Substitutions at the Interface of a Helical Minibinder for a DUF1499 Domain-Containing Protein

The target is a DUF1499 domain-containing protein from a Leptospiraceae bacterium; the name marks a domain of unknown function, and the sequence used here may be one domain of the protein. The binder is a minibinder of 93 residues. Every structure and every outcome described here is computed, not measured, so whether any of these designs really binds remains unknown.

Target sequence: MKRGIIFGLLLLLTTLSCNRKSQKSLMITEGVFSPCPKSPNCISSQEKKEDKEHYIEAIVYSSSREDAQKKMIVTLQKLPRVKLVKKTDNYLHAEFTTLLMRYVDDVEFYFPENNKLIHIRSASRVGYSDLGKNRSRMKEIKQLFEKE

Starting binder sequence: DEFSMEEFEEEYEKLKDFYKDLLGEDDEVQEEIRDNFLSIALKNIKAYKELLKKMKQLRSLWKKAKDDSDDDDEDDIKIIFINRFMLIIRAQQ

This is the structural model for those sequences.
């Protein structure tokens, strides 16, 4: 009984904060992610390399695109509190949820047809600084992806 | 008036036992709490000082509530305080 009350309170708190962000900020258009905002809680492989706060290198692979996408899905399933919310032939969108505050970070993967790169974007919906967590998450994903 | 990592660490350590008592000793939970406080402080030092003031007030109320509570009621009281703790953090985001 008392444990159900704690669970209900956590669910209520997550509904209060996490979903105010417009889905348009997550819409990929012709292989281009939405740009990062000024806040230091966003990284993308499509930002300028000189923008060290927001830039991260794309992931290189050698398999077919279809195999790389399947491998990324398996990789994501190894991580805690992840939900795959969209999958197309060349795009993945996953939501990562924090343990206590239940904040959502959006992680996007784009697989171009013309090269063997996985473009990546990882951004927090709320807050100012993520203290490097979006970058650390993508480094872990890359390492796990490369081991598969 | 300006952010200092040393002052942040000193103030955080003063309340660390309260956060562990209220929210448990799980390292991931405690790291998330610290990260939220640090993120607020880096953005707006005045918001962080208000956050600290409210957390010190919440700690005092928590100690009193624990001393006044029956053992059977403590879990219900804890839920109320956890909810207020989270609302205080959200208000400074």
């Amino acid at each position: 009984m008392k444990r159900g009350i704690i669970f209900g309170l956590l669910l209520l708190l997550t509904t209060l904060s996490c979903n105010r962000k417009s889905q348009k900020s997550l819409m990929i258009t012709e292989g281009v992610f939405s740009p990062c905002p000024k806040s230091p809680n966003c990284i993308s492989s499509q930002e300028k390399k000189e923008d060290k706060e927001h830039y991260i290198e794309a992931i290189v692979y050698s398999s077919s695109r279809e195999d790389a996408q399947k491998k990324m899905i398996v990789t994501l399933q190894k991580l805690p509190r992840v939900k795959l919310v969209k999958k197309t032939d060349n795009y993945l969108h996953a939501e990562f949820t924090t343990l206590l505050m239940r904040y959502v970070d959006d992680v996007e993967f784009y697989f171009p047809e013309n090269n063997k790169l996985i473009h990546i974007r990882s951004a927090s919906r709320v807050g100012y600084s993520d203290l490097g967590k979006n970058r650390s998450r993508m480094k872990e994903i890359k390492q796990l992806f490369e081991k598969e | 008036d300006e952010f200092s990592m040393e002052e942040f660490e000193e103030e955080y350590e003063k309340l660390k036992d309260f956060y562990k008592d209220l929210l448990g000793e799980d390292d991931e939970v405690q790291e998330e709490i610290r990260d939220n406080f640090l993120s607020i402080a880096l953005k707006n030092i005045k918001a962080y000082k208000e956050l600290l003031k409210k957390m010190k007030q919440l700690r005092s109320l928590w100690k009193k509530a624990k001393d006044d509570s029956d053992d059977d009621d403590e879990d219900d009281i804890k839920i109320i305080f956890i909810n207020r703790f989270m609302l205080i953090i959200r208000a400074q985001q």

The target's site has two parts. One is a greasy N-terminal helix, with Ile5, Gly8, Leu9, Leu12 and Leu13 along it, that runs into a loop around Leu16, Ser17 and Asn19. The other is a stretch from Thr98 to Tyr103 in which Leu99, Leu100 and Met101 offer both hydrophobic side chains and backbone polar groups. Charged residues lie at the edges: the target's Arg81 near Leu99, and its Lys133 near Leu131.

In the starting model, the binder's helix 2 supplies most of the contacts. Its Glu28 forms a salt bridge with target Arg81, Val29 and Ile33 pack against Leu99 and Leu100, and Glu32 hydrogen-bonds to Thr98 and to the backbone of Leu99, Leu100 and Met101. Further along, Glu31 and Asp35 pair with target Lys133, Leu38 packs on Leu131, and Ser39 reaches the backbone of Ser129. Binder helix 4 adds Met86, Ile89 and Arg90, all of which contact target Met101. Each step below alters one binder residue of the working design, which is the best version so far.

The first step is glutamate 32 to lysine, in the middle of binder helix 2. Swapped into the working design, it is predicted to impair binding to the target severely, and the starting sequence stays in place. Glu32 had joined target Thr98 and the backbone of Leu99, Leu100 and Met101 through hydrogen bonds while packing on Leu100. With lysine, the model no longer settles on a dependable placement of the binder. A likely reason is that a positive side chain cannot replace the acceptor role of a carboxylate.

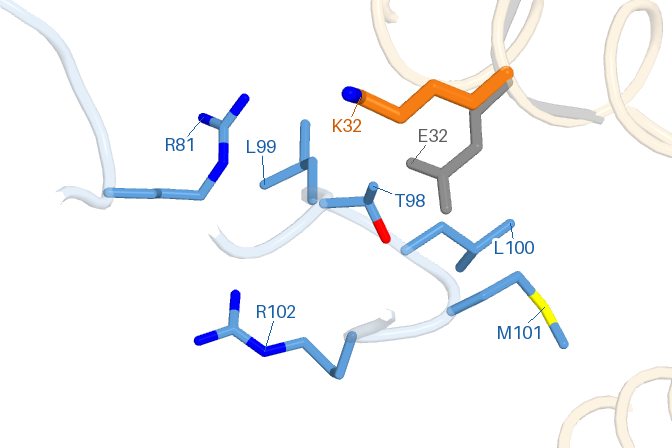
Close-up of glutamate 32 to lysine, with the old side chain in gray, the new one in orange and target residues Arg81, Thr98, Leu99, Leu100, Met101 and Arg102 in blue; the variant is laid onto the earlier design's pose. Dashes in these pictures mark polar contacts in a single prediction; only those that persist from model to model count as bonds in the text.

The next step is glutamate 32 to glutamine. Its predicted effect on binding, judged against the working design, is a large reduction, so glutamate is kept. Glutamine has nearly the same length and can still form hydrogen bonds, but it carries no charge. The polar network with Thr98 and the 99 to 101 backbone is not recovered in any trustworthy pose, which suggests that the negative charge itself matters here.

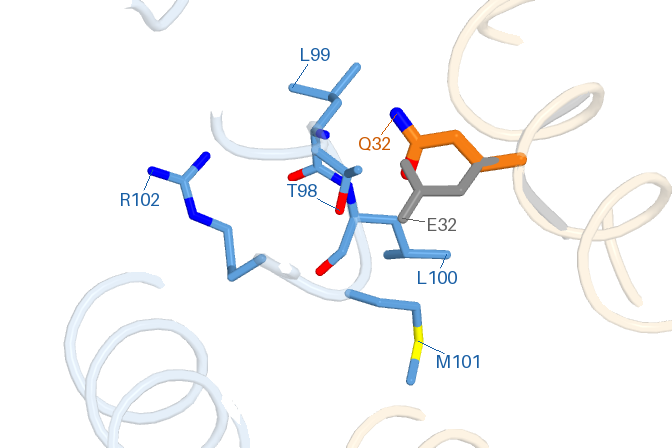
Close-up of glutamate 32 to glutamine near target residues Thr98, Leu99, Leu100, Met101 and Arg102, with the variant laid onto the earlier design's pose.

Serine 39 to asparagine tests the far end of the same helix. The predicted outcome for engagement of the target is a loss, and the substitution is not carried forward. Serine 39 hydrogen-bonds to the backbone of target Ser129 and packs on that residue, and asparagine does both as well. The local contacts therefore do not explain the result. The binder does shift as a whole, and the larger side chain may be what displaces it.

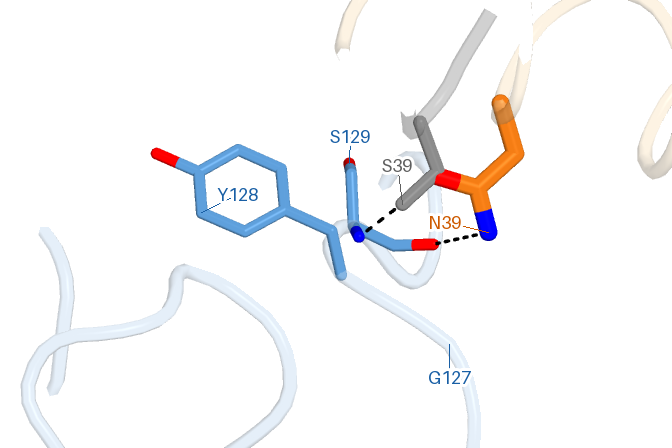
Close-up of serine 39 to asparagine beside target residues Gly127, Tyr128 and Ser129.

Asparagine 36 to glutamine, also on helix 2, is predicted to leave binding to the target essentially unaltered when swapped into the working design. Asparagine 36 makes only marginal contact with target Met101 and Tyr103, whereas the longer glutamine packs on Tyr103. That added contact brings no predicted gain, and with no advantage to show, the substitution is set aside.

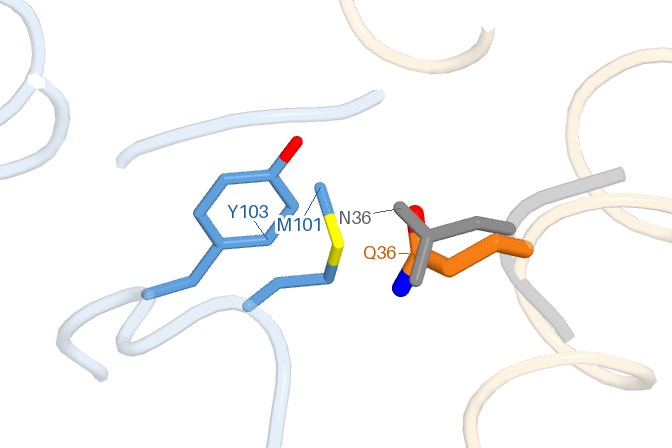
Close-up of asparagine 36 to glutamine facing target residues Met101 and Tyr103.

Valine 29 to glutamate places a charge near the start of the helix 2 contact surface. Its predicted effect on binding, relative to the working design, is a large reduction, and valine remains. Valine 29 packs on target Leu99, a purely hydrophobic contact. Once glutamate takes its place, no reliable binding pose emerges, probably because a charged side chain is a poor partner for leucine.

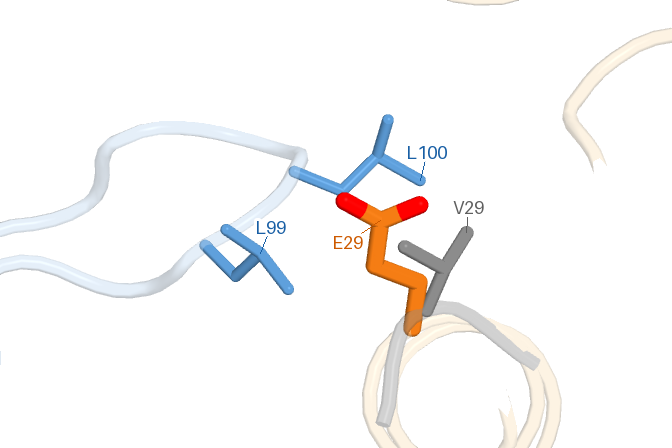
Close-up of valine 29 to glutamate near target residues Leu99 and Leu100, with the variant laid onto the earlier design's pose.

Glutamate 32 to aspartate keeps the negative charge but shortens the side chain. The predicted outcome for engagement of the target is a heavy loss, and the working design is unchanged. The contacts of Glu32 with Thr98, Leu100 and the neighboring backbone are again without a confident replacement. Since aspartate retains the charge, the likely problem is reach: charge alone appears insufficient when the side chain is shorter.

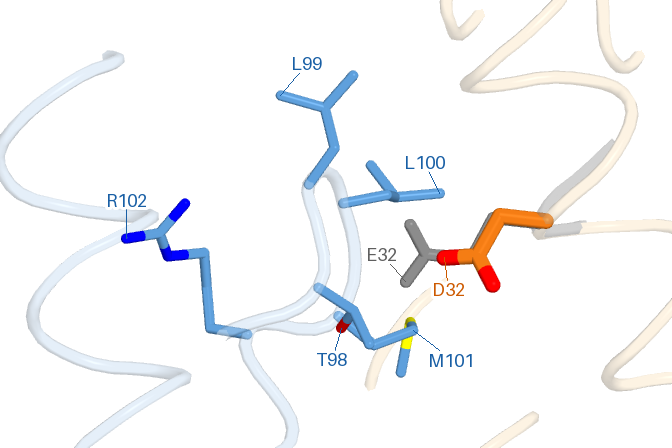
Close-up of glutamate 32 to aspartate near target residues Thr98, Leu99, Leu100, Met101 and Arg102, with the variant laid onto the earlier design's pose.

Asparagine 36 to phenylalanine returns to the position facing target Tyr103. Swapped into the working design, it is predicted to impair binding severely and is rejected. The original asparagine only grazes Met101 and Tyr103, so few direct contacts are at stake. Yet the model loses its confidence in how the two proteins fit together, which suggests that a bulky aromatic ring is too large for this place.

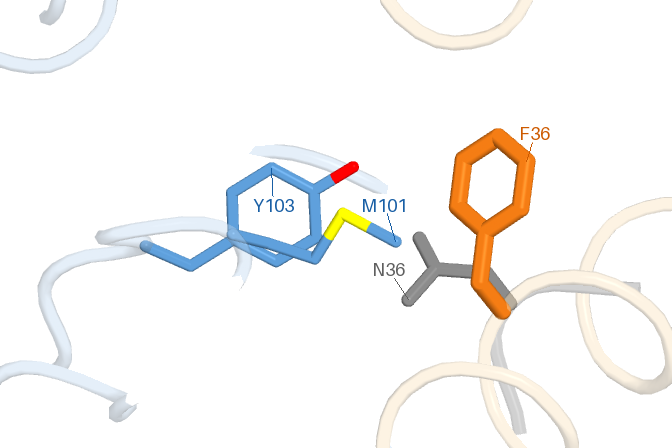
Close-up of asparagine 36 to phenylalanine near target residues Met101 and Tyr103.

Glutamate 32 to methionine replaces the acid with a flexible hydrophobic side chain. Its predicted effect on binding is a large reduction, and glutamate is retained. Methionine could in principle pack on target Leu100, as glutamate does, but it cannot supply the hydrogen bonds to Thr98 and the 99 to 101 backbone. Leaving those polar groups without their partner is a plausible reason that the predicted complex becomes unreliable.

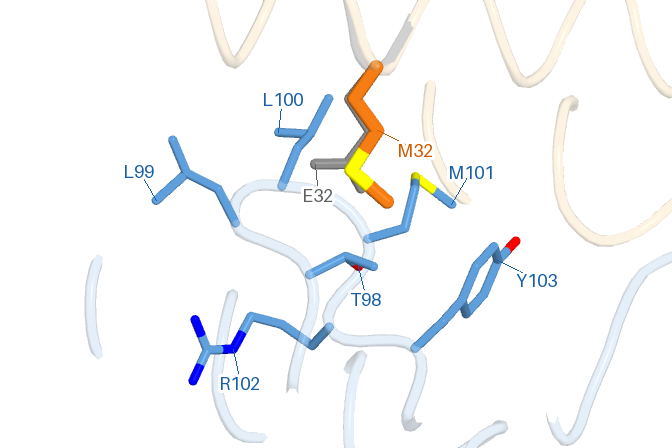
Close-up of glutamate 32 to methionine near target residues Thr98, Leu99, Leu100, Met101, Arg102 and Tyr103, with the variant laid onto the earlier design's pose.

Arginine 90 to tryptophan moves the test to binder helix 4. The predicted outcome for engagement of the target is a loss, so arginine stays. Arginine 90 hydrogen-bonds to the backbone of target Met101 and packs on its side chain. Tryptophan gives up both contacts and packs on target Cys18 instead, in a shifted pose. The new aromatic contact seems not to compensate for the lost polar one.

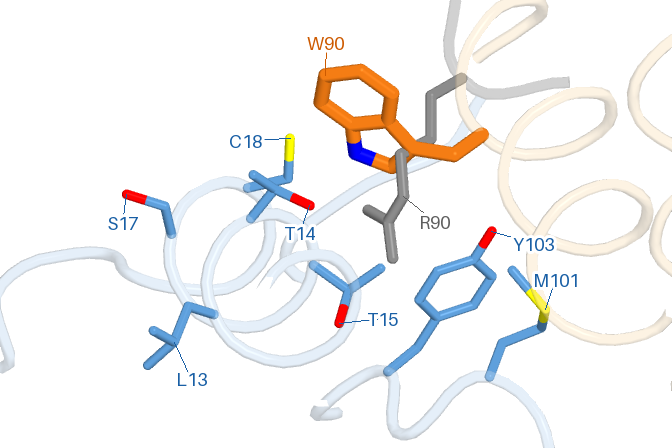
Close-up of arginine 90 to tryptophan among target residues Leu13, Thr14, Thr15, Ser17, Cys18, Met101 and Tyr103.

Glutamate 28 to lysine reverses a charge at the edge of the helix 2 surface. It is predicted to impair binding to the target when placed in the working design, and it is not adopted. Glutamate 28 forms a salt bridge with target Arg81 and packs on Leu99. Lysine loses the salt bridge, keeps only a slight touch on Leu99, and comes with a shift of the pose. Two positive charges near each other would be expected to repel, which fits the decline.

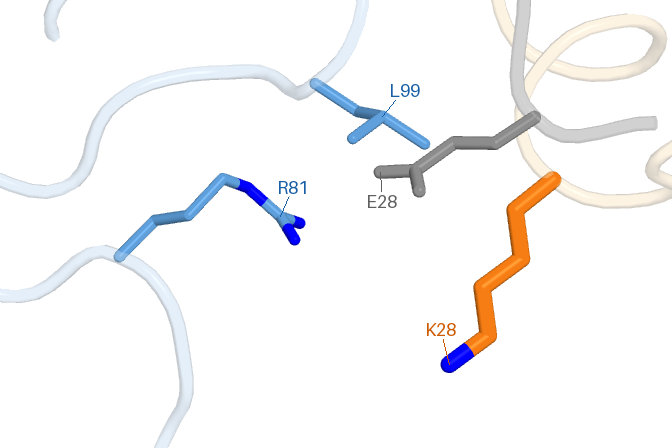
Close-up of glutamate 28 to lysine near target residues Arg81 and Leu99.

Leucine 38 to phenylalanine exchanges one hydrophobic side chain for a larger, aromatic one. Its predicted effect on binding, judged against the working design, is a reduction, and leucine is kept. Both residues pack on target Leu131, so the listed contacts do not account for the difference. The extra bulk of phenylalanine may fit less well, but this remains a guess.

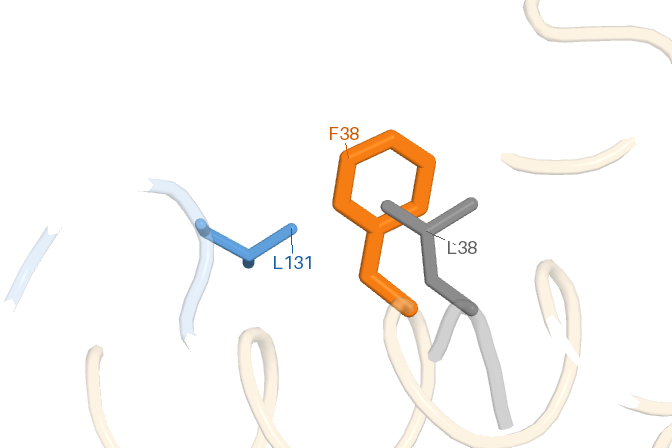
Close-up of leucine 38 to phenylalanine against target residue Leu131.

Alanine 91 to serine lies near the end of helix 4. The predicted outcome for engagement of the target is an improvement, and serine 91 becomes part of the working design. Neither alanine nor serine holds a steady contact with the target in this comparison. The substitution is small and adds a polar hydroxyl group, but the contacts offer no explanation for the gain.

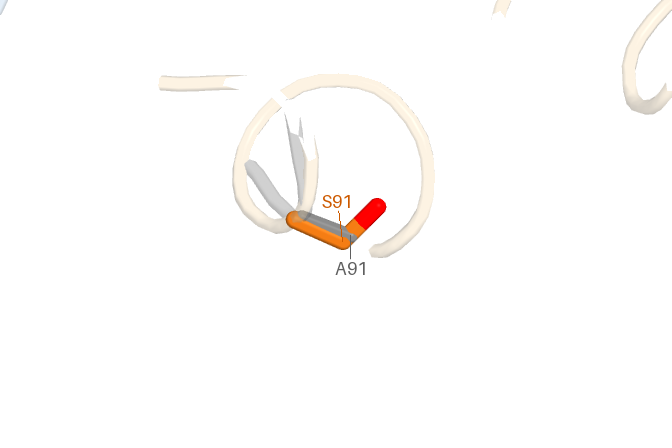
Close-up of alanine 91 to serine, where no target residue is close enough to be drawn.

Glutamate 32 to lysine is now repeated, this time with serine 91 present. Swapped into the updated working design, it is again predicted to impair binding severely, and glutamate 32 remains. The same hydrogen bonds to Thr98 and the backbone of Leu99, Leu100 and Met101 are at stake, and once more no credible pose replaces them. The improvement at position 91 does not make the reversed charge tolerable.

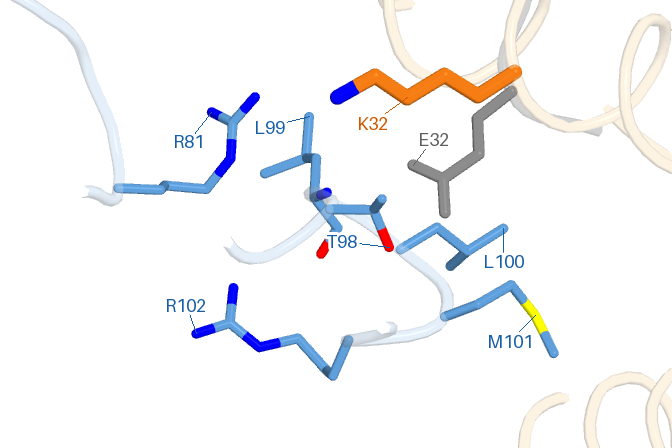
Close-up of glutamate 32 to lysine in the design carrying serine 91, near target residues Arg81, Thr98, Leu99, Leu100, Met101 and Arg102, with the variant laid onto the earlier design's pose.

Arginine 84 to alanine trims a long, charged side chain on helix 4. Its predicted effect on binding is an improvement, and alanine 84 joins serine 91 in the working design. Arginine 84 had no steady target contact, and alanine only brushes Leu9 and Leu13. The larger change is elsewhere: the pose shifts, and binder Lys54 on helix 3 now packs on target Leu12 and Leu16 and hydrogen-bonds to the backbone of Thr15. Removing a bulky charge near the greasy target helix may allow this closer fit.

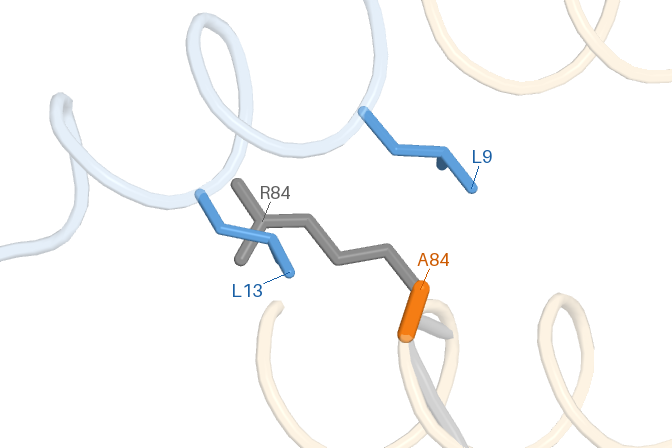
Close-up of arginine 84 to alanine near target residues Leu9 and Leu13, with the old binder laid onto the new pose.

Arginine 90 to lysine preserves the positive charge at a position already tested with tryptophan. The predicted outcome for engagement of the target is a loss, and arginine stays. In the current working design, arginine 90 packs on target Met101 and Tyr103 and hydrogen-bonds to the backbone of Met101. Lysine keeps the packing but not that hydrogen bond; instead, its own backbone bonds to target Asn19. Contacts from binder Ser39 to Ser129 and from Gln93 to Val126 also disappear. Positive charge alone therefore seems not to replace what arginine provides.

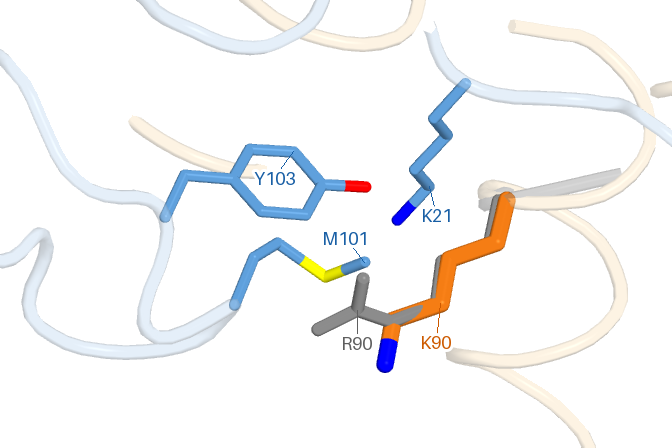
Close-up of arginine 90 to lysine near target residues Lys21, Met101 and Tyr103.

Asparagine 36 to threonine offers a small, branched alternative at the Tyr103-facing position. Placed in the working design, it is predicted to impair binding, and asparagine is retained. Threonine packs on Tyr103 more firmly than asparagine, but packing is lost between binder Ser39 and target Ser129, between Arg90 and Tyr103, and between Gln93 and Val126. The local gain appears to be outweighed by these losses.

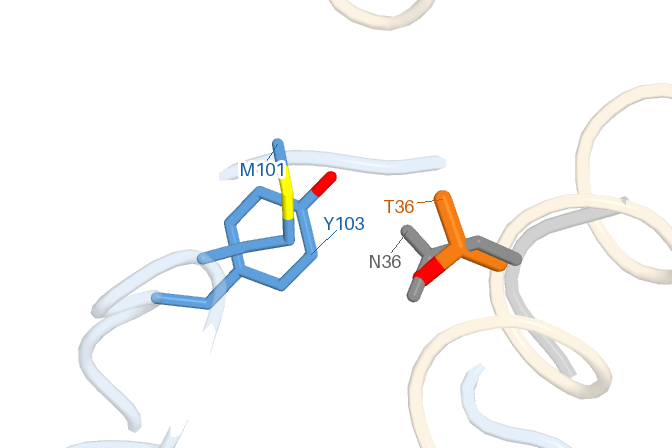
Close-up of asparagine 36 to threonine near target residues Met101 and Tyr103.

Methionine 86 to lysine puts a charged side chain on helix 4 where a hydrophobic one had been. Its predicted effect on binding, judged against the working design, is an improvement, and lysine 86 is carried forward. Methionine 86 packs on target Leu100 and Met101. Lysine maintains both contacts and adds a hydrogen bond to the backbone of Leu100. The likely benefit is that its long aliphatic portion can still pack while its charged end satisfies a polar group.

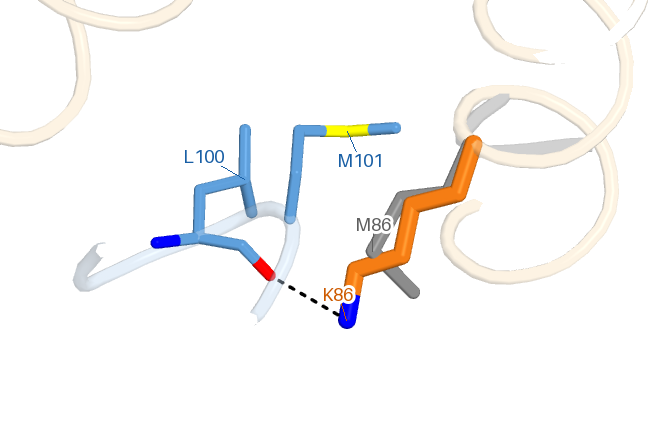
Close-up of methionine 86 to lysine near target residues Leu100 and Met101.

Glutamate 32 to leucine is tried with serine 91, alanine 84 and lysine 86 all in place. The predicted outcome for engagement of the target is a heavy loss, and the substitution is discarded. Glutamate 32 now packs on both Thr98 and Leu100 while keeping its hydrogen bonds to Thr98 and to the 99 to 101 backbone. Leucine can offer only hydrophobic contact, and the modelled complex again lacks a pose that can be trusted.

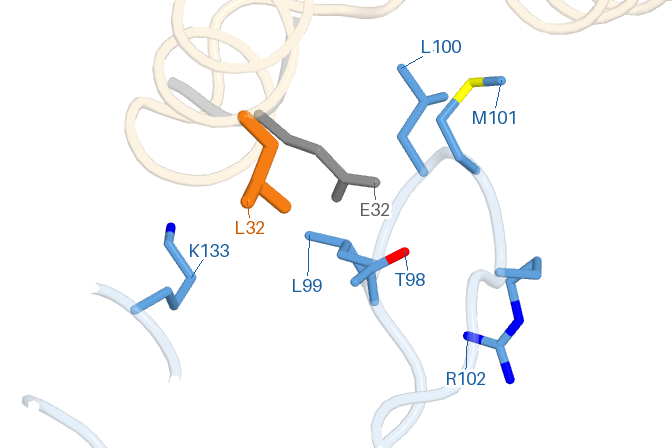
Close-up of glutamate 32 to leucine near target residues Thr98, Leu99, Leu100, Met101, Arg102 and Lys133, with the variant laid onto the earlier design's pose.

The best design overall is therefore the starting binder with three substitutions: alanine 91 to serine, arginine 84 to alanine and methionine 86 to lysine. It is predicted to bind far better than the start, with a confident modelled interface.

Final binder sequence: DEFSMEEFEEEYEKLKDFYKDLLGEDDEVQEEIRDNFLSIALKNIKAYKELLKKMKQLRSLWKKAKDDSDDDDEDDIKIIFINAFKLIIRSQQ

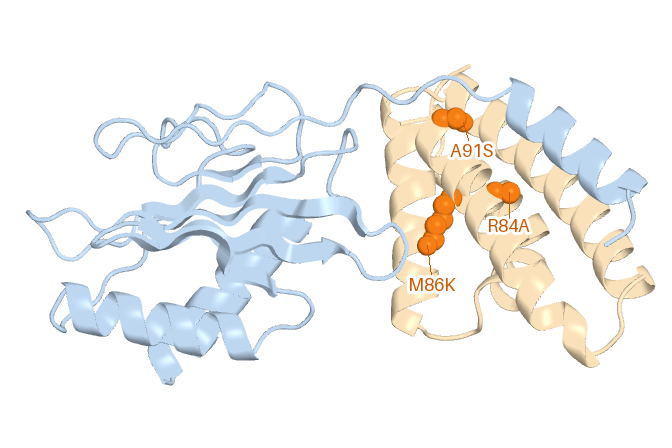
The whole final complex, with the target in pale blue, the binder in pale orange and the side chains that differ from the start shown as orange spheres.

In this final model, binder helix 3 lies along the target's N-terminal helix: Gln57 and Leu58 pack on Leu12, Leu61 on Gly8 and Leu9, and Lys64 and Ala65 on Ile5, while Asp68 forms a salt bridge with Lys2. Ser91 now packs on target Leu16, a contact absent when the substitution was first made.

The predictions favor a binder that meets this target with matched polar and hydrophobic groups. Position 32 is the most demanding: it needs glutamate, since lysine, glutamine, aspartate, methionine and leucine are all predicted to be far worse. Both negative charge and side-chain length appear necessary to serve Thr98 and the backbone from Leu99 to Met101. Nearby, position 28 favors a negative charge opposite target Arg81, and position 29 favors a small hydrophobic residue against Leu99; lysine at the first and glutamate at the second are best avoided.

Elsewhere on helix 2, the predictions favor leucine over phenylalanine at position 38 and serine over asparagine at position 39, although the contacts do not show why. Position 36 tolerates asparagine or glutamine, but threonine is predicted to be worse and phenylalanine far worse, so stronger packing on Tyr103 is not a dependable goal in itself.

On helix 4, arginine suits position 90, where it both packs on Met101 and bonds to its backbone; neither lysine nor tryptophan is an adequate predicted substitute. Lysine suits position 86 because it combines packing with a backbone hydrogen bond. A small residue is favored at position 84, perhaps because it lets the binder settle against the target's greasy helix, and serine is favored at position 91 for reasons that remain unclear. One feature is still unresolved: binder Lys43 lies close to target Lys21, a pairing of like charges that no step here has tested.